# Minibinder mutations against Kandleria dephospho-CoA kinase

This site on dephospho-CoA kinase from Kandleria mixes hydrophobic side chains with many charged ones, mostly on helices. A binder has to cover the greasy surface without stripping water from polar groups that then find no partner.

Target sequence: MTKVIGLTGGIATGKSTVSSYLKKKGYFIIDADMIAHDALMKGKKPYELVCAHFPTVVEEGEINRRALGKIVFHDQKEKDILESYVLPYVREEIEKEIEKHEEVILDVPLLFEKQYDILCDFIIVVSCSYEIQLKRLMERNQFSKEEAHARIMSQMSLAEKEKRADYIIHNDGNLEELYKQVDDVIREVKHAF

The starting design was a helical minibinder of 63 residues: MEKEEIIAFKALLLKELFKMNGKDSELYKEYEEFFKKGNFTLDELRSIYWMIHTFFGPEDRDD

Predicted complex (target, then binder):
Amino acid sequence: MTKVIGLTGGIATGKSTVSSYLKKKGYFIIDADMIAHDALMKGKKPYELVCAHFPTVVEEGEINRRALGKIVFHDQKEKDILESYVLPYVREEIEKEIEKHEEVILDVPLLFEKQYDILCDFIIVVSCSYEIQLKRLMERNQFSKEEAHARIMSQMSLAEKEKRADYIIHNDGNLEELYKQVDDVIREVKHAF
Amino acid sequence: MEKEEIIAFKALLLKELFKMNGKDSELYKEYEEFFKKGNFTLDELRSIYWMIHTFFGPEDRDD
């Protein structure tokens, strides 16, 4: 049975920094959002379904994503159809990737919300204070404070994610402190297997 | 009455869709009417945001 370590976080908590560090240390990362993004590439099952249902967005055998967006963001029924093509594919691909390895990091921003936690043996949550989330969103994404707050509130709260986590990494400070926590948490996870 | 979080999130989505579509003001008005007419849950709005940034936007992800 593959050892599955879930990695998630909240908005602007720096999960990608932790994921990149683990990759450099030699861990295999399953990036769920990348699998979803690549689902519309030629040769994938969702590509075939999209071409059949949305033929007007296909240009020279490629899906024009902007044209597809204009359809699905104006029509909830069509958005639901697109989701019905993509989400099962993403779940199946994640499960296939897990089976190929003895140990993986399953990197999912919406791990709890999309119920990928059931695939994980242990879950690491990358967290930080709300004030740091706001500051990062306002500085990096050029959001107003109200927009940053709305973005944070669009997901399950960090407090709830922390309650469900086996381990918490706090990214409130400098990078060296972050990496030390990552190393300490991974050591603990490896011992708990 | 819509909750403040839903109102604020709709405003954020409109801003992102406007940027994504080359700041087309006619298309912005169409999206605005779509979000106004719809009875959206927070989960549905989150799904739209995820789609924008996963399927339709650059590979950079907000984290």

All structures and binding effects described here were predicted by computation, and none was measured in a laboratory. Each variant was made from the best design so far and compared with it. Mutations always refer to the binder.

Variant 1. Asn21→Ser made no appreciable difference in silico. The helix 1 asparagine had only grazed target Arg66 and Lys70, while serine made a backbone hydrogen bond with that arginine. The new bond brought no net benefit, and the starting design was retained.

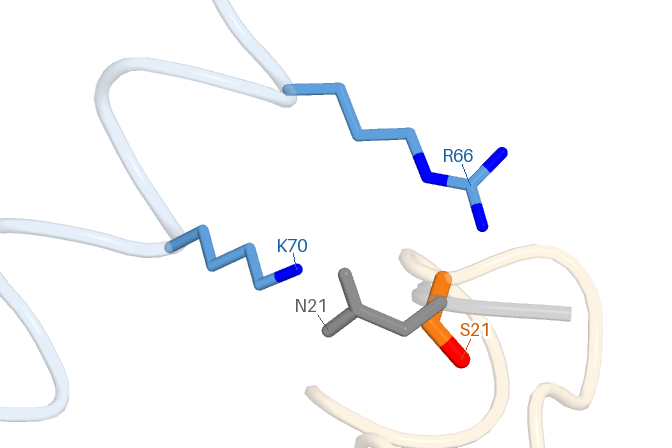
Asn21→Ser beside target Arg66 and Lys70, with the old side chain gray, the new one orange and target residues blue. Each close-up shows one of several predicted models, with close polar atoms joined by dashes; some don't hold up in repeat predictions, and the text doesn't count them.

Variant 2. Tyr31→Leu underperformed in silico and was dropped. Leucine still lay against target Phe73 and His74 from helix 2, but binder Leu17, Met20 and Phe34 all lost touch with that phenylalanine. The larger tyrosine may have organized the surrounding packing, which contacts gained elsewhere apparently could not replace.

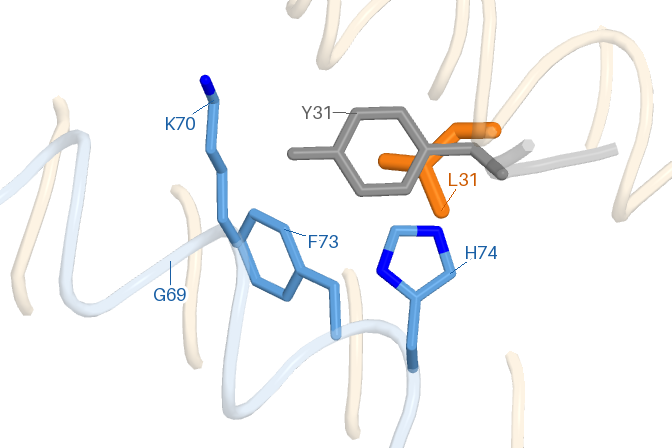
Tyr31→Leu with target Gly69, Lys70, Phe73 and His74.

Variant 3. With Phe55→Val, the design was expected to be a stronger binder, and it became the best design so far. The helix 3 phenylalanine had rested on target Ala36, His37 and Val86. Valine met target Leu40 and Val86 and preserved the backbone hydrogen bond to target Arg65. A compact hydrophobic group may fit this spot more comfortably than a ring.

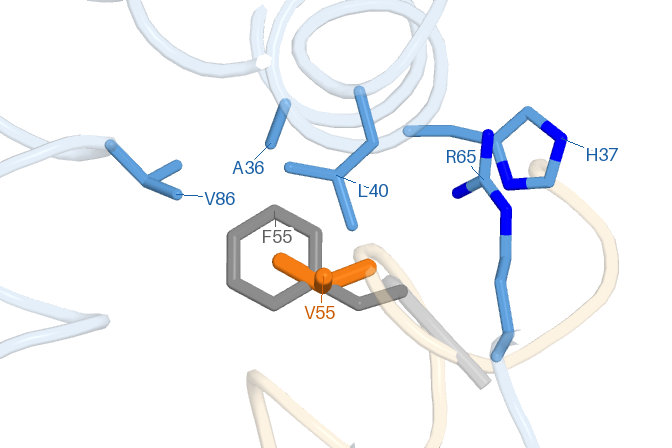
Phe55→Val among target Ala36, His37, Leu40, Arg65 and Val86.

Variant 4. Phe56→Tyr underperformed severely in silico and was discarded. The helix 3 phenylalanine had nestled among target Arg65, Leu68, Gly69, Val72, Phe73 and Leu82. The mutant could not be placed reliably on the target, so there were no trustworthy new contacts to explain the result.

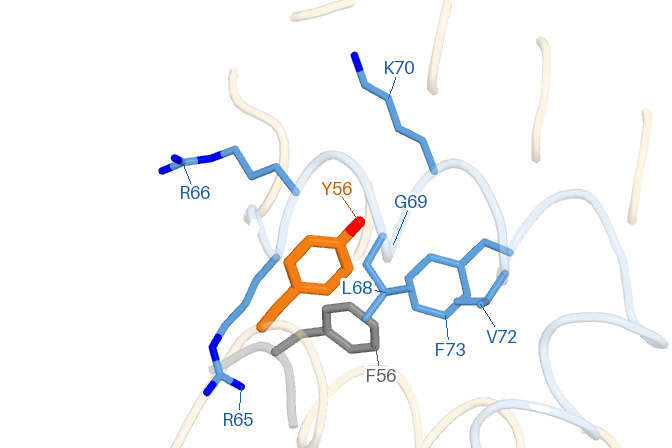
Phe56→Tyr near target Arg65, Leu68, Gly69, Val72 and Phe73.

Variant 5. Phe34→Tyr and Phe56→Tyr together outperformed the best design so far in silico, and both were carried forward. In helix 2, Tyr34 stayed against target Phe73, His74 and Asp75 and added a hydrogen bond to the backbone of target Gln76. Binder Tyr56 touched only target Phe73, while binder Tyr31 gained a bond to the backbone of target Gly69. Since Phe56→Tyr alone had fared poorly, Tyr34 appears to have made the difference in this pairing, though it was never tested alone.

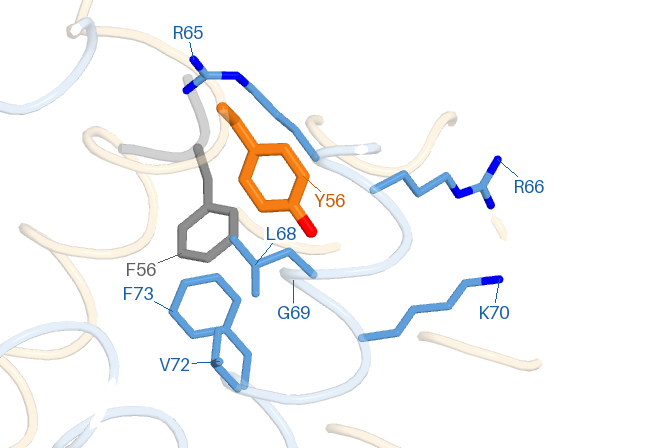
Phe56→Tyr in the double mutant, with target Arg65, Gly69, Val72 and Phe73.

Variant 6. Glu5→Asp left predicted binding about the same and was not adopted. From helix 1, glutamate had hydrogen-bonded to target His149 and touched target Met153. The shorter aspartate scarcely reached target His149 and Ala150, suggesting that the original contacts contributed little.

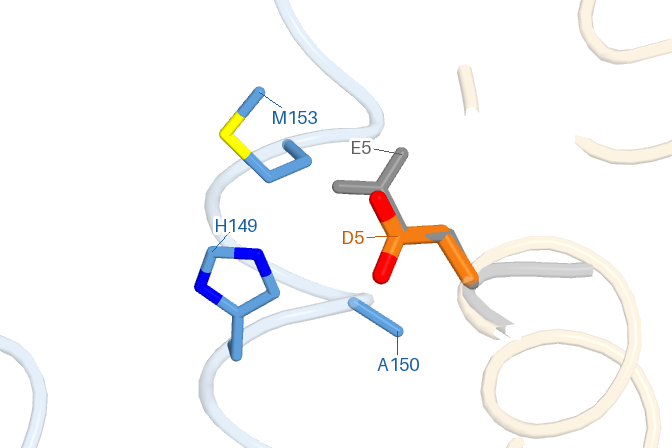
Glu5→Asp beside target His149, Ala150 and Met153.

Variant 7. The combination of Phe9→His and Asp24→Glu was expected to be a weaker binder and was set aside. In helix 1, histidine kept the contact with target Ser154 but not with target Arg151. In the loop, aspartate's salt bridge to target Arg66 disappeared, and glutamate found no lasting partner. Either loss could have been responsible.

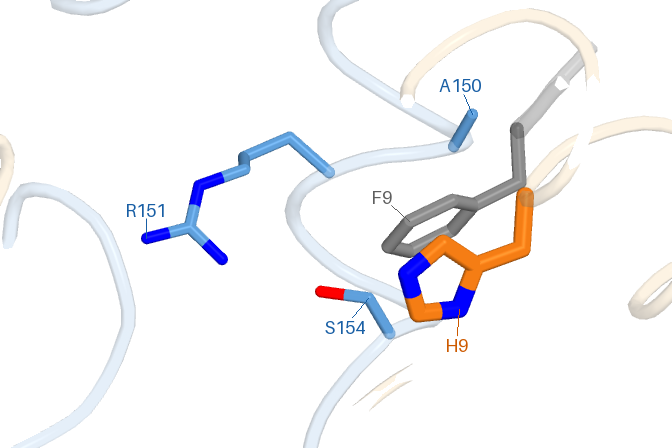
Phe9→His with target Ala150, Arg151 and Ser154.

Variant 8. Tyr34→Glu underperformed by a wide margin in silico, so tyrosine stayed. No dependable model of the complex emerged. The ring had covered target Phe73, His74 and Asp75, and the residue had bonded to the backbone of target Gln76. Glutamate probably sacrificed that packing and may have been repelled by the aspartate.

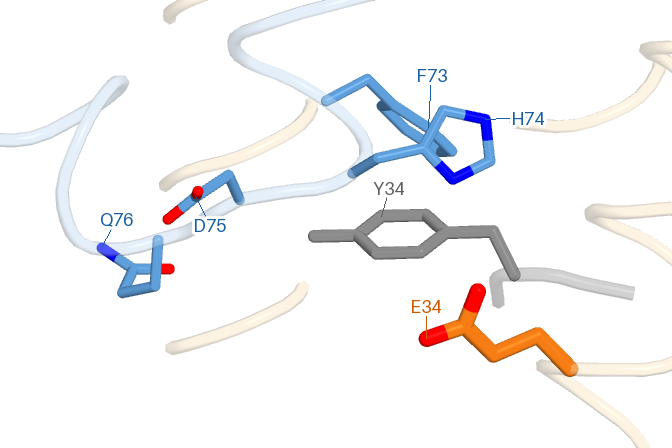
Tyr34→Glu next to target Phe73, His74, Asp75 and Gln76.

Variant 9. Thr54→Val outperformed the best design so far in silico and took its place. Both helix 3 residues contacted target Ala36 and Val86 and made backbone hydrogen bonds with target His37 and Arg65. Exchanging a hydroxyl for a methyl plausibly suited the nonpolar neighbors. The binder's tail also gained contacts, including a salt bridge from its Arg61 to target Asp31, although that arginine came close to the like-charged target Lys15.

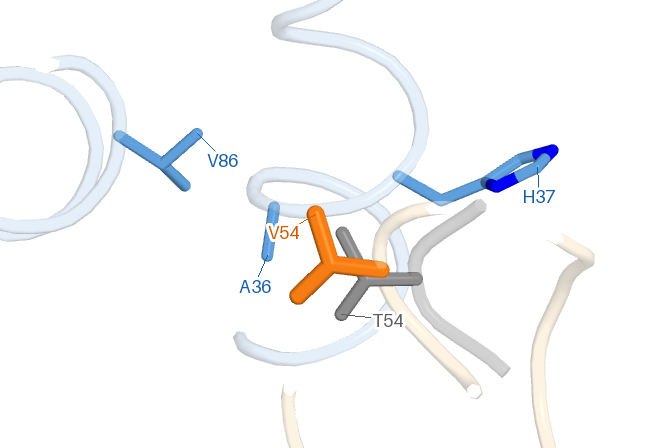
Thr54→Val with target Ala36, His37 and Val86.

Variant 10. Tyr31→Phe was expected to give a much weaker binder and was rejected. Without the hydroxyl, the residue kept its contact with target Phe73 but lost target His74 and the hydrogen bond to the backbone of target Gly69. Binder Tyr34 also lost its bond to target Gln76. Taken with the leucine result, this suggests that position 31 needs the hydroxyl as well as bulk.

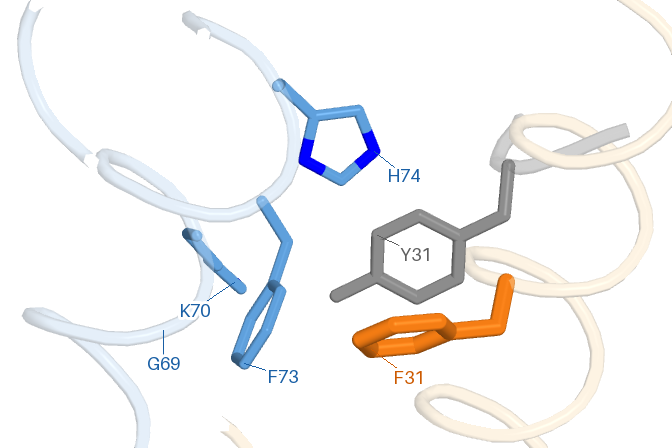
Tyr31→Phe beside target Gly69, Lys70, Phe73 and His74.

Variant 11. In silico, Ser47→His underperformed, and it was not kept. The helix 3 serine had hydrogen-bonded to target Lys79 and Glu83. Histidine bonded to and leaned on the glutamate but released the lysine, so a small hydroxyl seems better able to serve both charges.

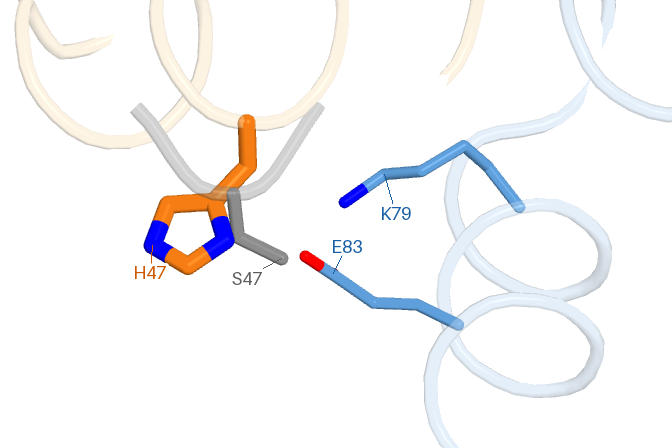
Ser47→His with target Lys79 and Glu83.

Variant 12. His53→Met was essentially neutral in silico, so histidine remained. It had only brushed target His37 from helix 3, whereas methionine settled against target Asp33. A nonpolar side chain probably gains little beside a carboxylate, and the binder's tail exchanged some contacts for others.

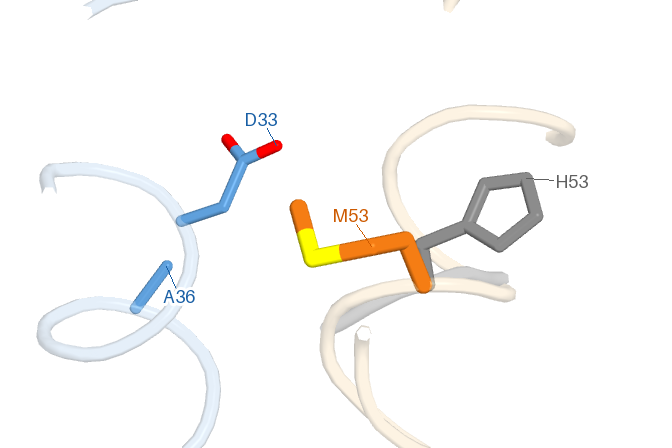
His53→Met near target Asp33 and Ala36.

Variant 13. Lys15→Asp greatly underperformed in silico and was discarded. The helix 1 lysine had formed a salt bridge with target Glu147. Aspartate instead paired with target Arg140 and hydrogen-bonded to target Asn141, and the binder shifted. Binder Asp24, Tyr31 and Tyr34 lost their polar links to target Arg66, Gly69 and Gln76, respectively. Reversing the charge apparently disturbed the fit well beyond the mutated position.

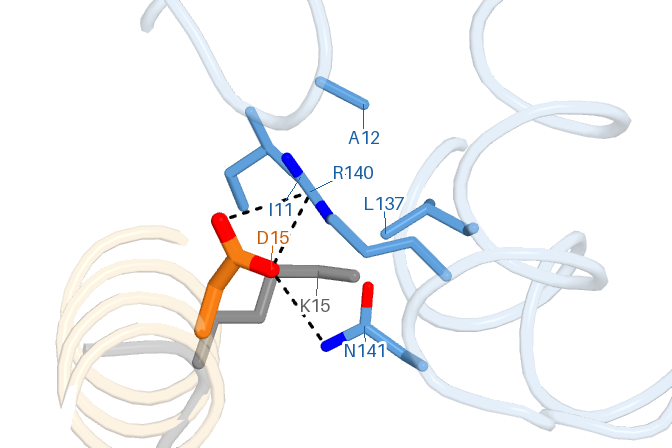
Lys15→Asp with target Ile11, Arg140 and Asn141, the old binder superimposed on the new pose.

Variant 14. Phe9→Leu was expected to bind about as well as the best design so far, which stayed unchanged. Leucine touched target Ser154 just as phenylalanine had, so an aromatic ring seems unnecessary at this helix 1 position.

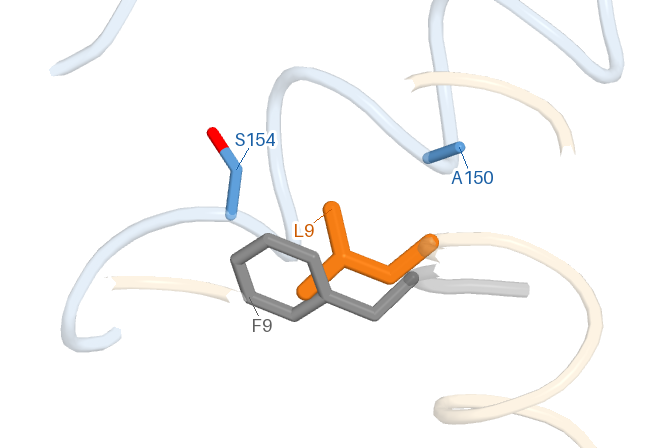
Phe9→Leu beside target Ala150 and Ser154.

Variant 15. Predicted binding hardly moved with Tyr49→His, and it was not carried forward. The helix 3 tyrosine had lain against target Arg151 and hydrogen-bonded to it, while histidine made only glancing contact. That interaction may have been dispensable, or offset by a new backbone bond between binder Asp63 and target Gly14.

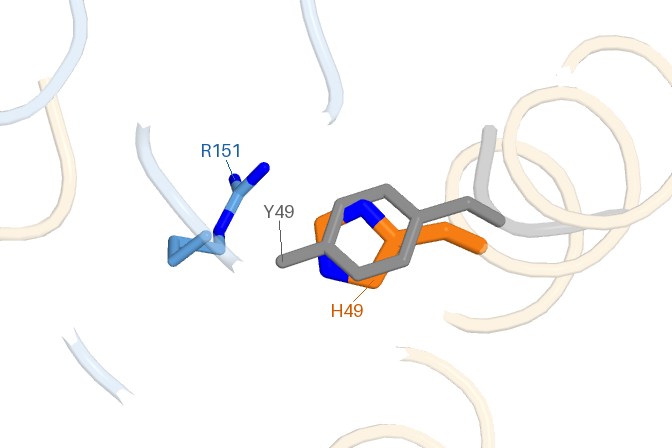
Tyr49→His next to target Arg151.

Variant 16. Trp50→Ser came out roughly level in silico, and tryptophan was retained. Its large ring had reached from helix 3 to target Ala36, Glu83, Leu87 and Lys114, whereas serine merely skimmed target Leu110. The contacts do not explain why losing so much packing cost so little.

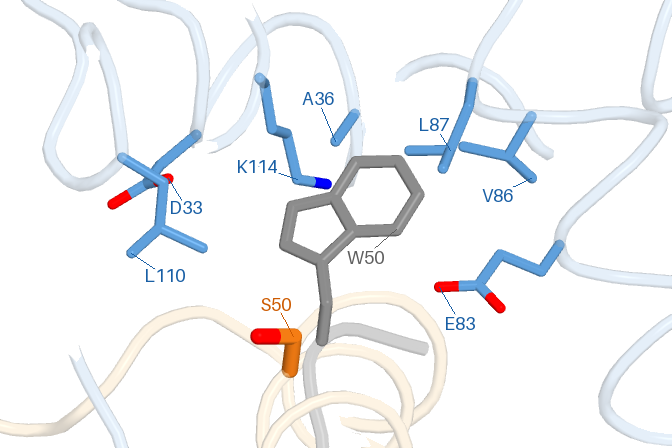
Trp50→Ser among target Ala36, Glu83, Leu87, Leu110 and Lys114.

Variant 17. Glu30→Tyr yielded what was expected to be a weaker binder, and it was dropped. The helix 2 tyrosine made fuller contact with target His74 than glutamate had. However, binder Asp24 lost its salt bridge to target Arg66, and binder Ile48 parted from target Phe73. Such losses may have outweighed the local gain.

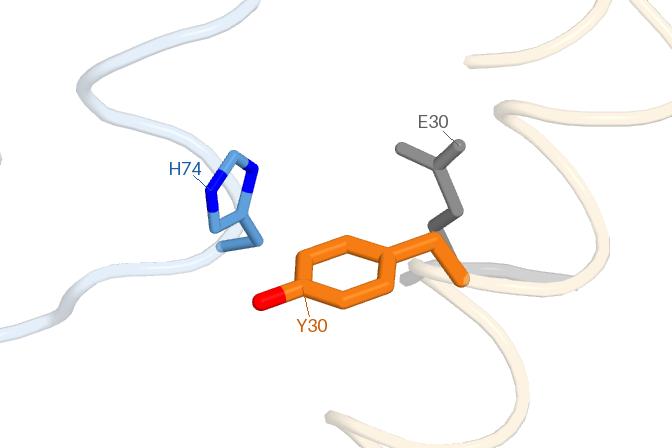
Glu30→Tyr beside target His74.

Variant 18. Ile52→Gln underperformed in silico and was not adopted. Both side chains reached target Phe73 from helix 3, but a polar amide is probably a poorer partner for that ring than a branched hydrocarbon. Binder Asp62 also lost its salt bridge with target Arg140.

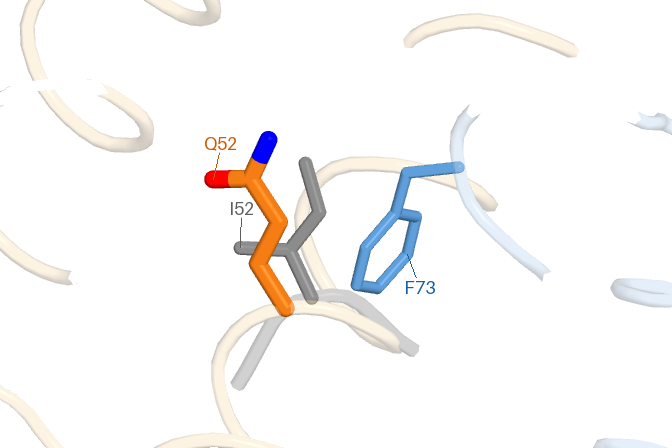
Ile52→Gln with target Phe73.

The best design overall was variant 9, carrying Phe34→Tyr, Thr54→Val, Phe55→Val and Phe56→Tyr. It was expected to be a much stronger binder than the starting design.

Final sequence: MEKEEIIAFKALLLKELFKMNGKDSELYKEYEEYFKKGNFTLDELRSIYWMIHVVYGPEDRDD

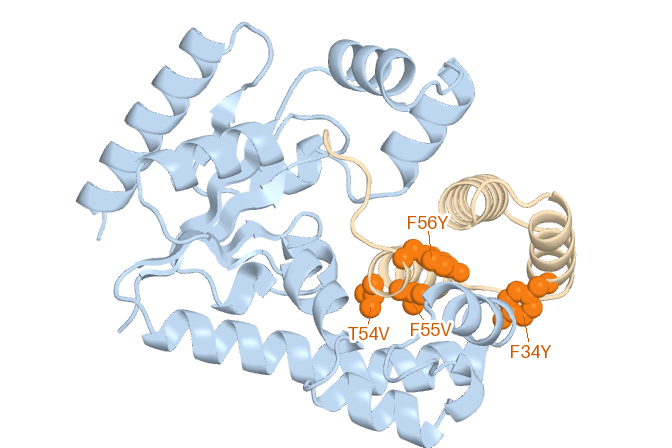
The final complex, with the target pale blue, the binder pale orange and side chains that differ from the start as orange spheres.

## What this target wants from a binder

The predictions favored a hydrophobic enclosure around target Phe73, built from binder Leu17, Tyr31, Tyr34, Ile48, Met51, Ile52, Val55 and Tyr56. Tyrosines at binder positions 31 and 34 combined packing with hydrogen bonds to the target backbone, while Tyr56 was favored only alongside Tyr34. Compact, nonpolar valines suited binder positions 54 and 55.

Around that core, the models preferred a positive charge at binder position 15, facing target Glu147, and a small hydroxyl at position 47, linking target Lys79 and Glu83. The salt bridge from binder Asp24 to target Arg66 may also matter, although it was never tested in isolation. Binder positions 5, 9, 21, 49, 50 and 53 each tolerated the single mutation tried there.

The predictions argued most strongly against reversing the charge at binder position 15, removing the hydroxyl at 31, placing an acid at 34, or introducing Tyr56 alone. They also disfavored tyrosine at binder position 30, leucine at 31, histidine at 47 and a polar amide at 52.